Designing a minibinder against the putative monooxygenase YcnE

How does a small protein grip a surface that is greasy in some places and charged in others? Our site on the putative monooxygenase YcnE mixes hydrophobic side chains with lysines and glutamates, beside a strand whose backbone offers hydrogen bonds. Covering nonpolar surface is generally favorable, but any polar group that loses its water needs a new partner.

Here is the target sequence: MVTLIARLPIVEGRMDEALAAFKALMPEVAKEEGTVLYSLNVEKGNPNTLVVVEQYRDKESLKFHSSTPYLKEFFEKSASFTSGKTEIVIMEEISGV

And here is our starting binder, 91 residues long: SEEAVKAEEKELYEMVDQPLNTLGELAIVLIKLYILAFDYPQKERAERVIKRMNEKNPKSRVELKGNTLSLFVLRGGKFIEVASLTIKANQ

In silico complex, binder last:
Amino acid sequence: MVTLIARLPIVEGRMDEALAAFKALMPEVAKEEGTVLYSLNVEKGNPNTLVVVEQYRDKESLKFHSSTPYLKEFFEKSASFTSGKTEIVIMEEISGV
Amino acid sequence: SEEAVKAEEKELYEMVDQPLNTLGELAIVLIKLYILAFDYPQKERAERVIKRMNEKNPKSRVELKGNTLSLFVLRGGKFIEVASLTIKANQ
């Protein structure tokens, strides 16, 4: 499986916009067969930093997710509520339960 | 397969030959460049697409440096890094 962690720094005072964008996105992601995990978190000690933990069955599942119009729309909206770069780390899962 | 790689490369060329005017469009291209460079893997093909993209789109820049793809956008006369995508290769 492919594991992805995305860190989004949010403009102070715009967290509600960010959460609304995720609320629109996540029901569509939940329909994706190849998306095993899509977990939205706030980073402890950094209340303006959102962290998404994602897992995809394979590279084709990640490619499917990355090609969707609702993900493109999310990234377009994100320009208004992110305060810095979105950092993404991709890794191969060795073992999981 | 070689056919799947060529299809991905062709799709990327079609995308970067069009105006890329939004962060959404740029982010999707960045993810597809990751797939081509590190999932297939076809790093040399991805580097050629990046060169074409940077030539065609003066308001954005992508860099592939080691295991990191970085996306920059022109804001206020400066290229500002707005996203990075790093592969942790440990094998």

The binder lays its second helix against the helical part of the site and pairs its third strand with the target's strand. All the structures and effects here come from comparing computer predictions, and none is measured.

1. We begin with L23M, which is predicted to bind about as well as the start. Position 23, at the beginning of the binder's second helix, rests against target A79 as either leucine or methionine. The more flexible chain finds no additional partner, and we keep the starting design.

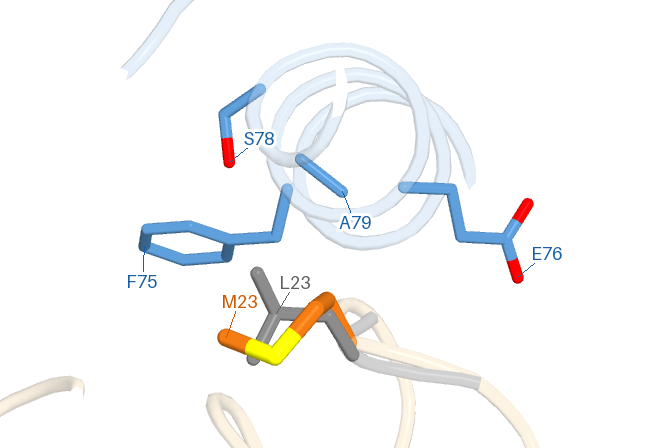
Binder mutation L23M, with the old side chain in gray, the new one in orange, and target F75, E76, S78 and A79 in blue. Each close-up shows one of several predicted models, with close polar atoms joined by dashes; the text follows the consensus of the predictions, so the two can differ.

2. With A83M/L85I, predicted binding is far better. Both mutations lie in the binder's third strand. Alanine 83 only grazes target K85 and T86, whereas methionine reaches the hydrophobic F75 and I88. Isoleucine 85 keeps leucine's contacts with target I88 and I90, and binder S84 now leans on target K85. Filling nonpolar space between the target's helix and strand is a plausible explanation, but the mutations arrive together, so neither gets sole credit. We carry both forward.

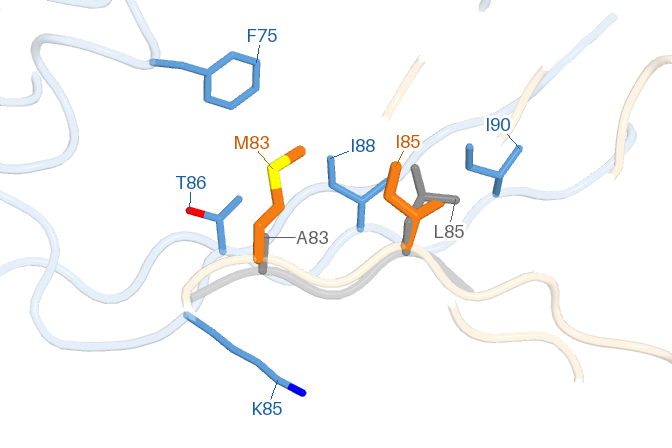
Binder mutations A83M/L85I, with target F75, K85, T86, I88 and I90.

3. Y40E/I80V leaves predicted binding level with the best design so far. In the second helix, glutamate 40 forms a salt bridge to target K59, which tyrosine hardly reaches, but it also approaches the negative charge of target E60. Attraction and repulsion may cancel. Binder position 80 has no lasting target contact with either side chain. We keep neither mutation.

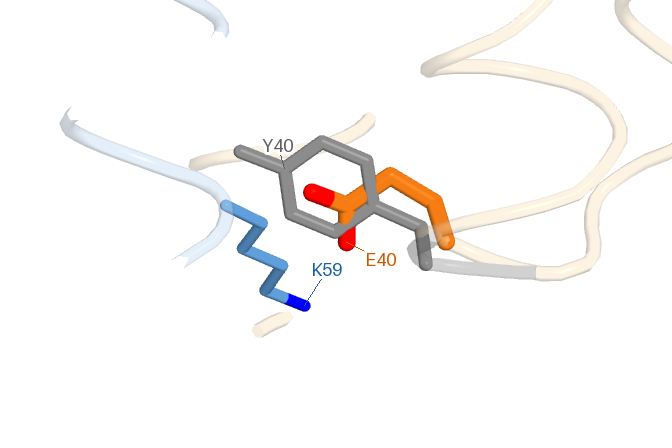
Binder mutation Y40E, with target K59.

4. Next comes E8L, with no appreciable change in predicted binding. The binder's first helix gives up a salt bridge to target K63, which leucine only brushes, while binder Y40 settles against target K59. The bridge may be worth little, as is common where water competes for the charges. E8 stays.

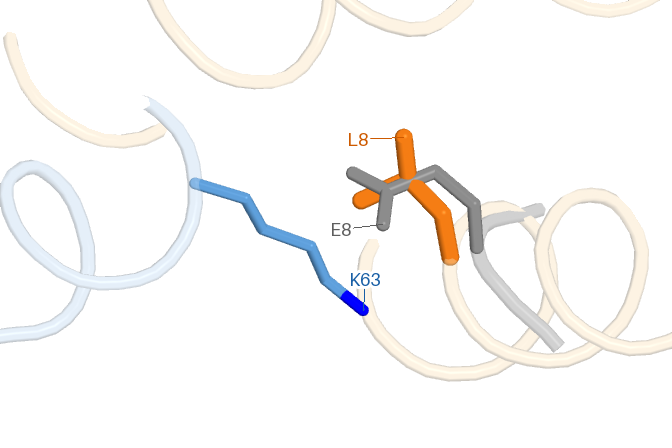
Binder mutation E8L, with target K63.

5. The Y34A variant is predicted to bind better. Tyrosine in the second helix lies against target L62 and I90, while alanine scarcely reaches I90. Around it, binder I35 gains contact with target K59, and binder E8 forms a salt bridge to that lysine, though close to target E60. Binder I31 loses target S66, and binder D39 loses a backbone hydrogen bond to target K59. Perhaps removing the bulky ring lets the helix sit more comfortably, but the contacts alone do not explain the gain. Y34A joins the best design so far.

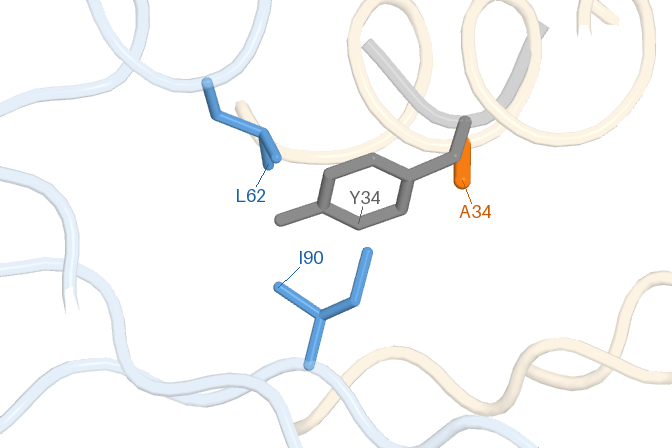
Binder mutation Y34A, with target L62 and I90.

6. For G24K, the prediction is far worse binding. Glycine, early in the second helix, makes only glancing contact with target K72, F75 and E76. Lysine lies along K72 and forms a salt bridge to E76, but binder T22 loses its hold on that glutamate, hydrogen bond included. Binder I28 trades target L71 for F75, and binder M83 picks up target T86. The likely lesson is that a long side chain here disturbs a close fit, at a cost the salt bridge cannot repay. We keep the glycine.

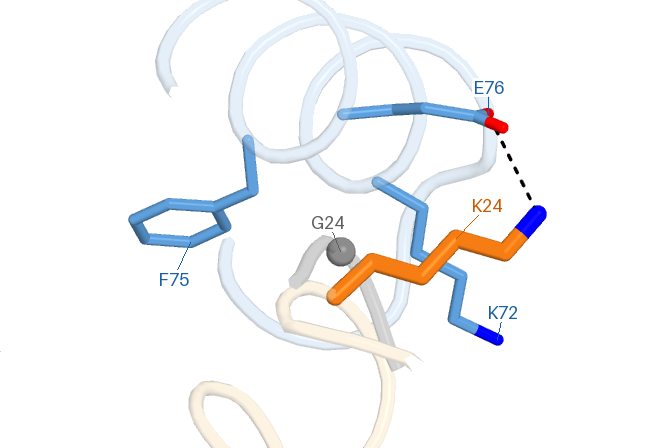
Binder mutation G24K, with target K72, F75 and E76.

7. D39L gives a design that is predicted to bind better. Near the end of the second helix, aspartate's salt bridge with target K59 gives way to leucine resting against the same residue. Lysine has a long hydrocarbon stem, so a nonpolar neighbor may suit it while costing less to remove from water. Binder Y40 also meets target K59 as binder E8 and I35 let go of it, and binder I28 and I31 gain contact with target S66. We carry D39L forward.

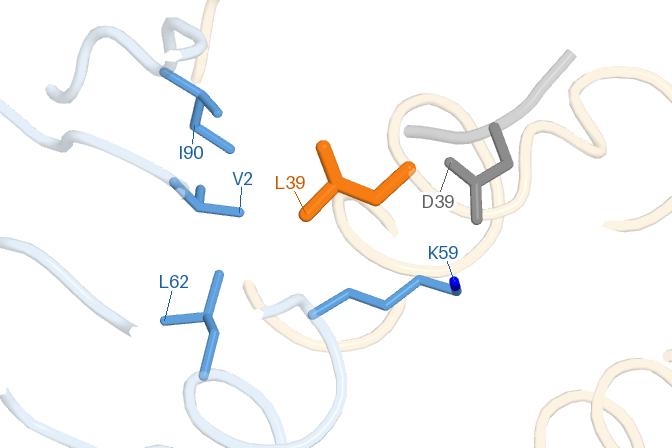
Binder mutation D39L, with target V2, K59, L62 and I90.

8. With L23V, predicted binding is essentially unchanged. The smaller, branched valine still touches target A79, and binder E25 gains a salt bridge to target K72 without evident benefit. Leucine's full length seems unnecessary, but we have no reason to replace it.

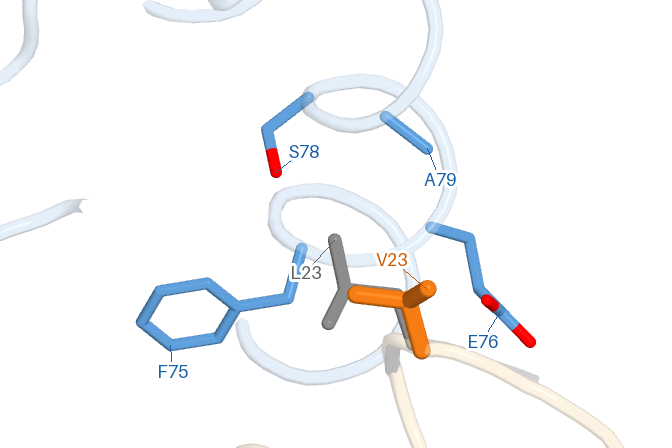
Binder mutation L23V, with target F75, E76, S78 and A79.

9. T22S is also predicted to bind about equally well. In the loop before the second helix, serine preserves threonine's hydrogen bond to target E76 but loses the packing against it. That suggests the extra methyl group contributes little. We stay with threonine.

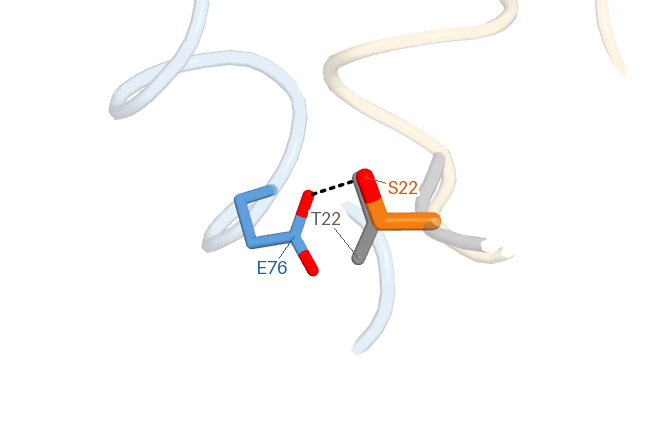
Binder mutation T22S, with target E76.

10. The pair E8N/L39K is predicted to bind worse. Asparagine 8 replaces the salt bridge to target K63 with a hydrogen bond, and lysine 39 all but loses contact with target K59. Binder F38 gains target K59 and I90, but binder Y40 and I87 lose those respective partners, and binder K32 loses its hydrogen bond to target S66. Placing lysine near lysine is the likelier culprit, since position 8 has tolerated losing its charge, although this variant cannot separate the mutations. We drop both.

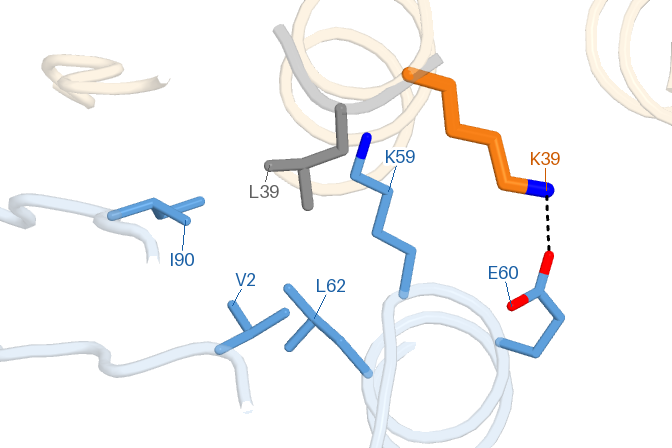
Binder mutation L39K, with target V2, K59, E60, L62 and I90.

11. L23Q makes little difference to predicted binding. Glutamine sits against target A79 as leucine does, although binder E25 slips off target K72 and binder K32 loses its bond to target S66. Position 23 apparently accepts polar as well as nonpolar chains, perhaps because it is partly exposed. Leucine remains.

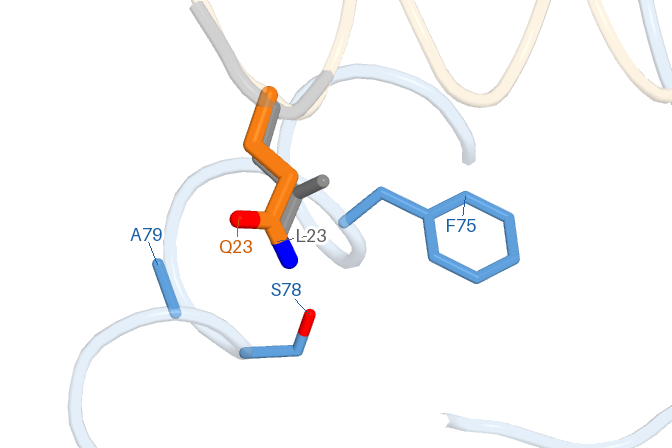
Binder mutation L23Q, with target F75, S78 and A79.

12. E11N is predicted to bind much like the best design so far. This first-helix glutamate forms a salt bridge with target K63, whereas asparagine has no persistent target partner. Meanwhile, binder K32 fits more closely against target S66. This bridge, too, appears dispensable, and we leave the design as it is.

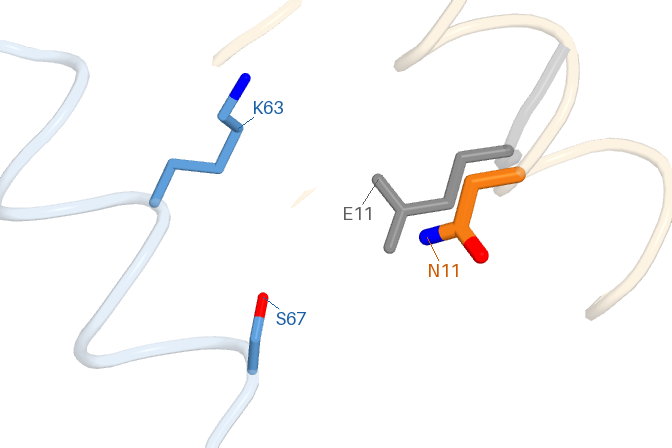
Binder mutation E11N, with target K63 and S67.

13. When we try E8L/E25D, predicted binding holds steady. Leucine 8 touches target K63 without a salt bridge, while aspartate 25, in the second helix, exchanges packing against target K72 for a salt bridge. Binder T22 and K32 lose hydrogen bonds to target E76 and S66, respectively. That binder lysine now rests against S66, near the like charge of target K63. These shifts may be small or may offset each other, and neither mutation is kept.

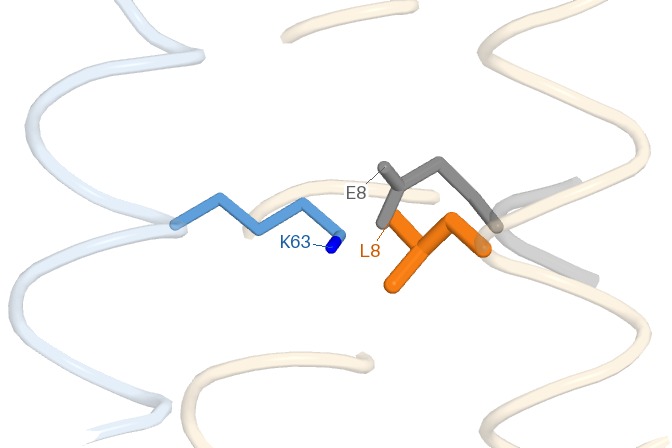
Binder mutation E8L from the E8L/E25D variant, with target K63.

14. V82T is neutral for predicted binding. This third-strand position makes a hydrogen bond with target T86 from backbone to backbone, which probably explains why a similarly shaped side chain serves equally well. Binder M83 gains contact with target I88, with no clear payoff. We retain valine.

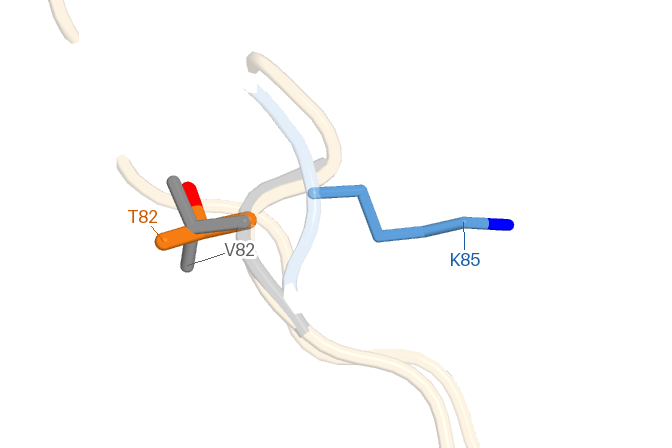
Binder mutation V82T, with target K85.

15. E25A is predicted to bind neither better nor worse. Glutamate lies against target K72, while alanine only skims K72 and E76. Since most of the side chain can go, that contact seems to carry little weight. The best design so far stands.

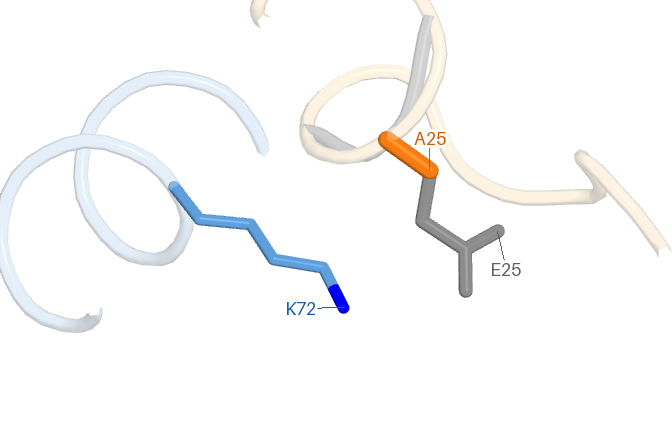
Binder mutation E25A, with target K72.

16. E8L alone, now on a design containing Y34A and D39L, again leaves predicted binding about the same. Leucine stays against target K63 without the charge pairing. Binder K32 swaps its hydrogen bond to target S66 for simple contact and approaches target K63. The charge at binder position 8 looks optional in this setting too, and we do not adopt the mutation.

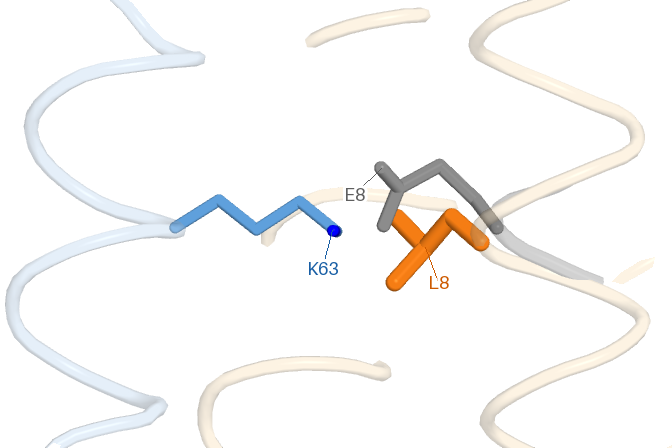
Binder mutation E8L, shown beside target K63.

17. With M83H, the design is predicted to bind worse. Histidine still meets target F75 and adds target T86, and binder I28 also gains F75. However, binder E25 loses target K72, and binder K32 loses its hydrogen bond to target S66. A rigid, polar ring probably suits this hydrophobic spot less well than flexible methionine, even though it touches more of the target. Methionine stays.

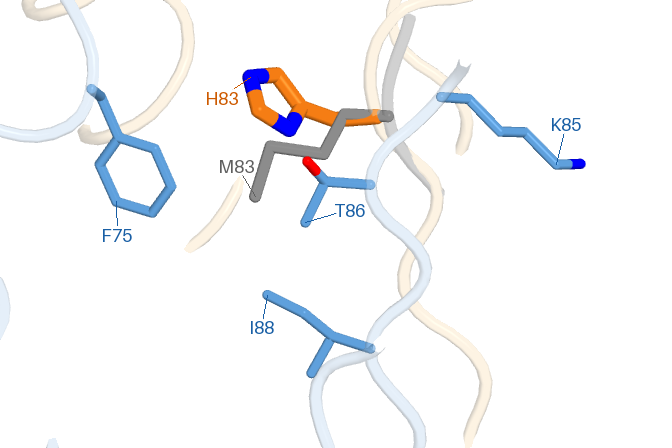
Binder mutation M83H, with target F75, K85, T86 and I88.

18. S84W/T86Y is predicted to bind worse. Both third-strand positions keep their backbone hydrogen bonds. Tryptophan adds contact with target E87, while tyrosine makes a hydrogen bond to E87 and lies across target E87, I88 and V89. Yet binder K88 loses its backbone pairing with target I90, and binder K32 its bond to target S66. The added bulk may pry the end of the strand loose, though we cannot say which ring is responsible. We keep neither.

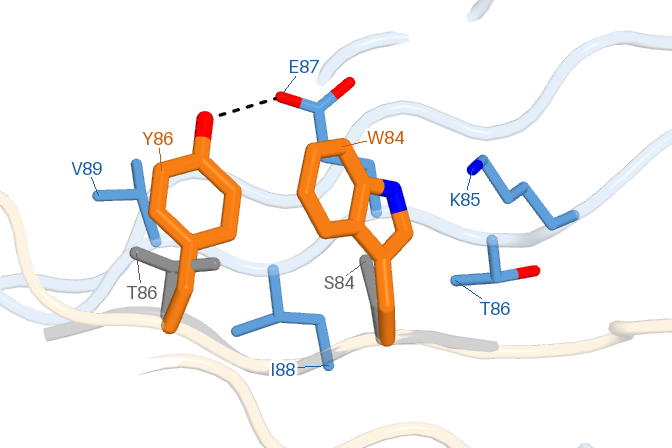
Binder mutations S84W/T86Y, with target K85, T86, E87, I88 and V89.

The best design overall is variant 7, which carries Y34A/D39L/A83M/L85I. It is predicted to bind far better than the start, and its interface is modelled with confidence.

Here is its sequence: SEEAVKAEEKELYEMVDQPLNTLGELAIVLIKLAILAFLYPQKERAERVIKRMNEKNPKSRVELKGNTLSLFVLRGGKFIEVMSITIKANQ

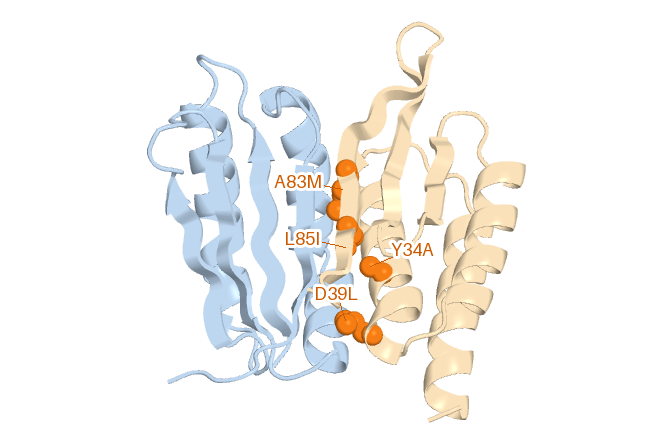
The whole final complex, with the target in pale blue, the binder in pale orange, and side chains that differ from the start as orange spheres.

So what does this target want? The predictions favor a paired strand with hydrophobic packing beside it. Binder positions 82, 84, 86 and 88 bond through their backbones to target T86, I88 and I90. A flexible, nonpolar methionine at binder position 83 joins A27 and I31 around target F75, while binder I85 covers target I88 and I90. Along the binder's second helix, the predictions prefer alanine to tyrosine at 34, and leucine to aspartate at 39, opposite target K59.

Binder position 23 is permissive, and the charges at 8, 11 and 25 each appear dispensable. The predictions argue against a long chain in place of binder G24 and a polar ring at 83. Less certainly, because the evidence comes from paired mutations, they disfavor a positive charge at 39 and large aromatics at 84 and 86. On this surface, they favor a comfortable nonpolar fit and intact backbone pairing over extra salt bridges.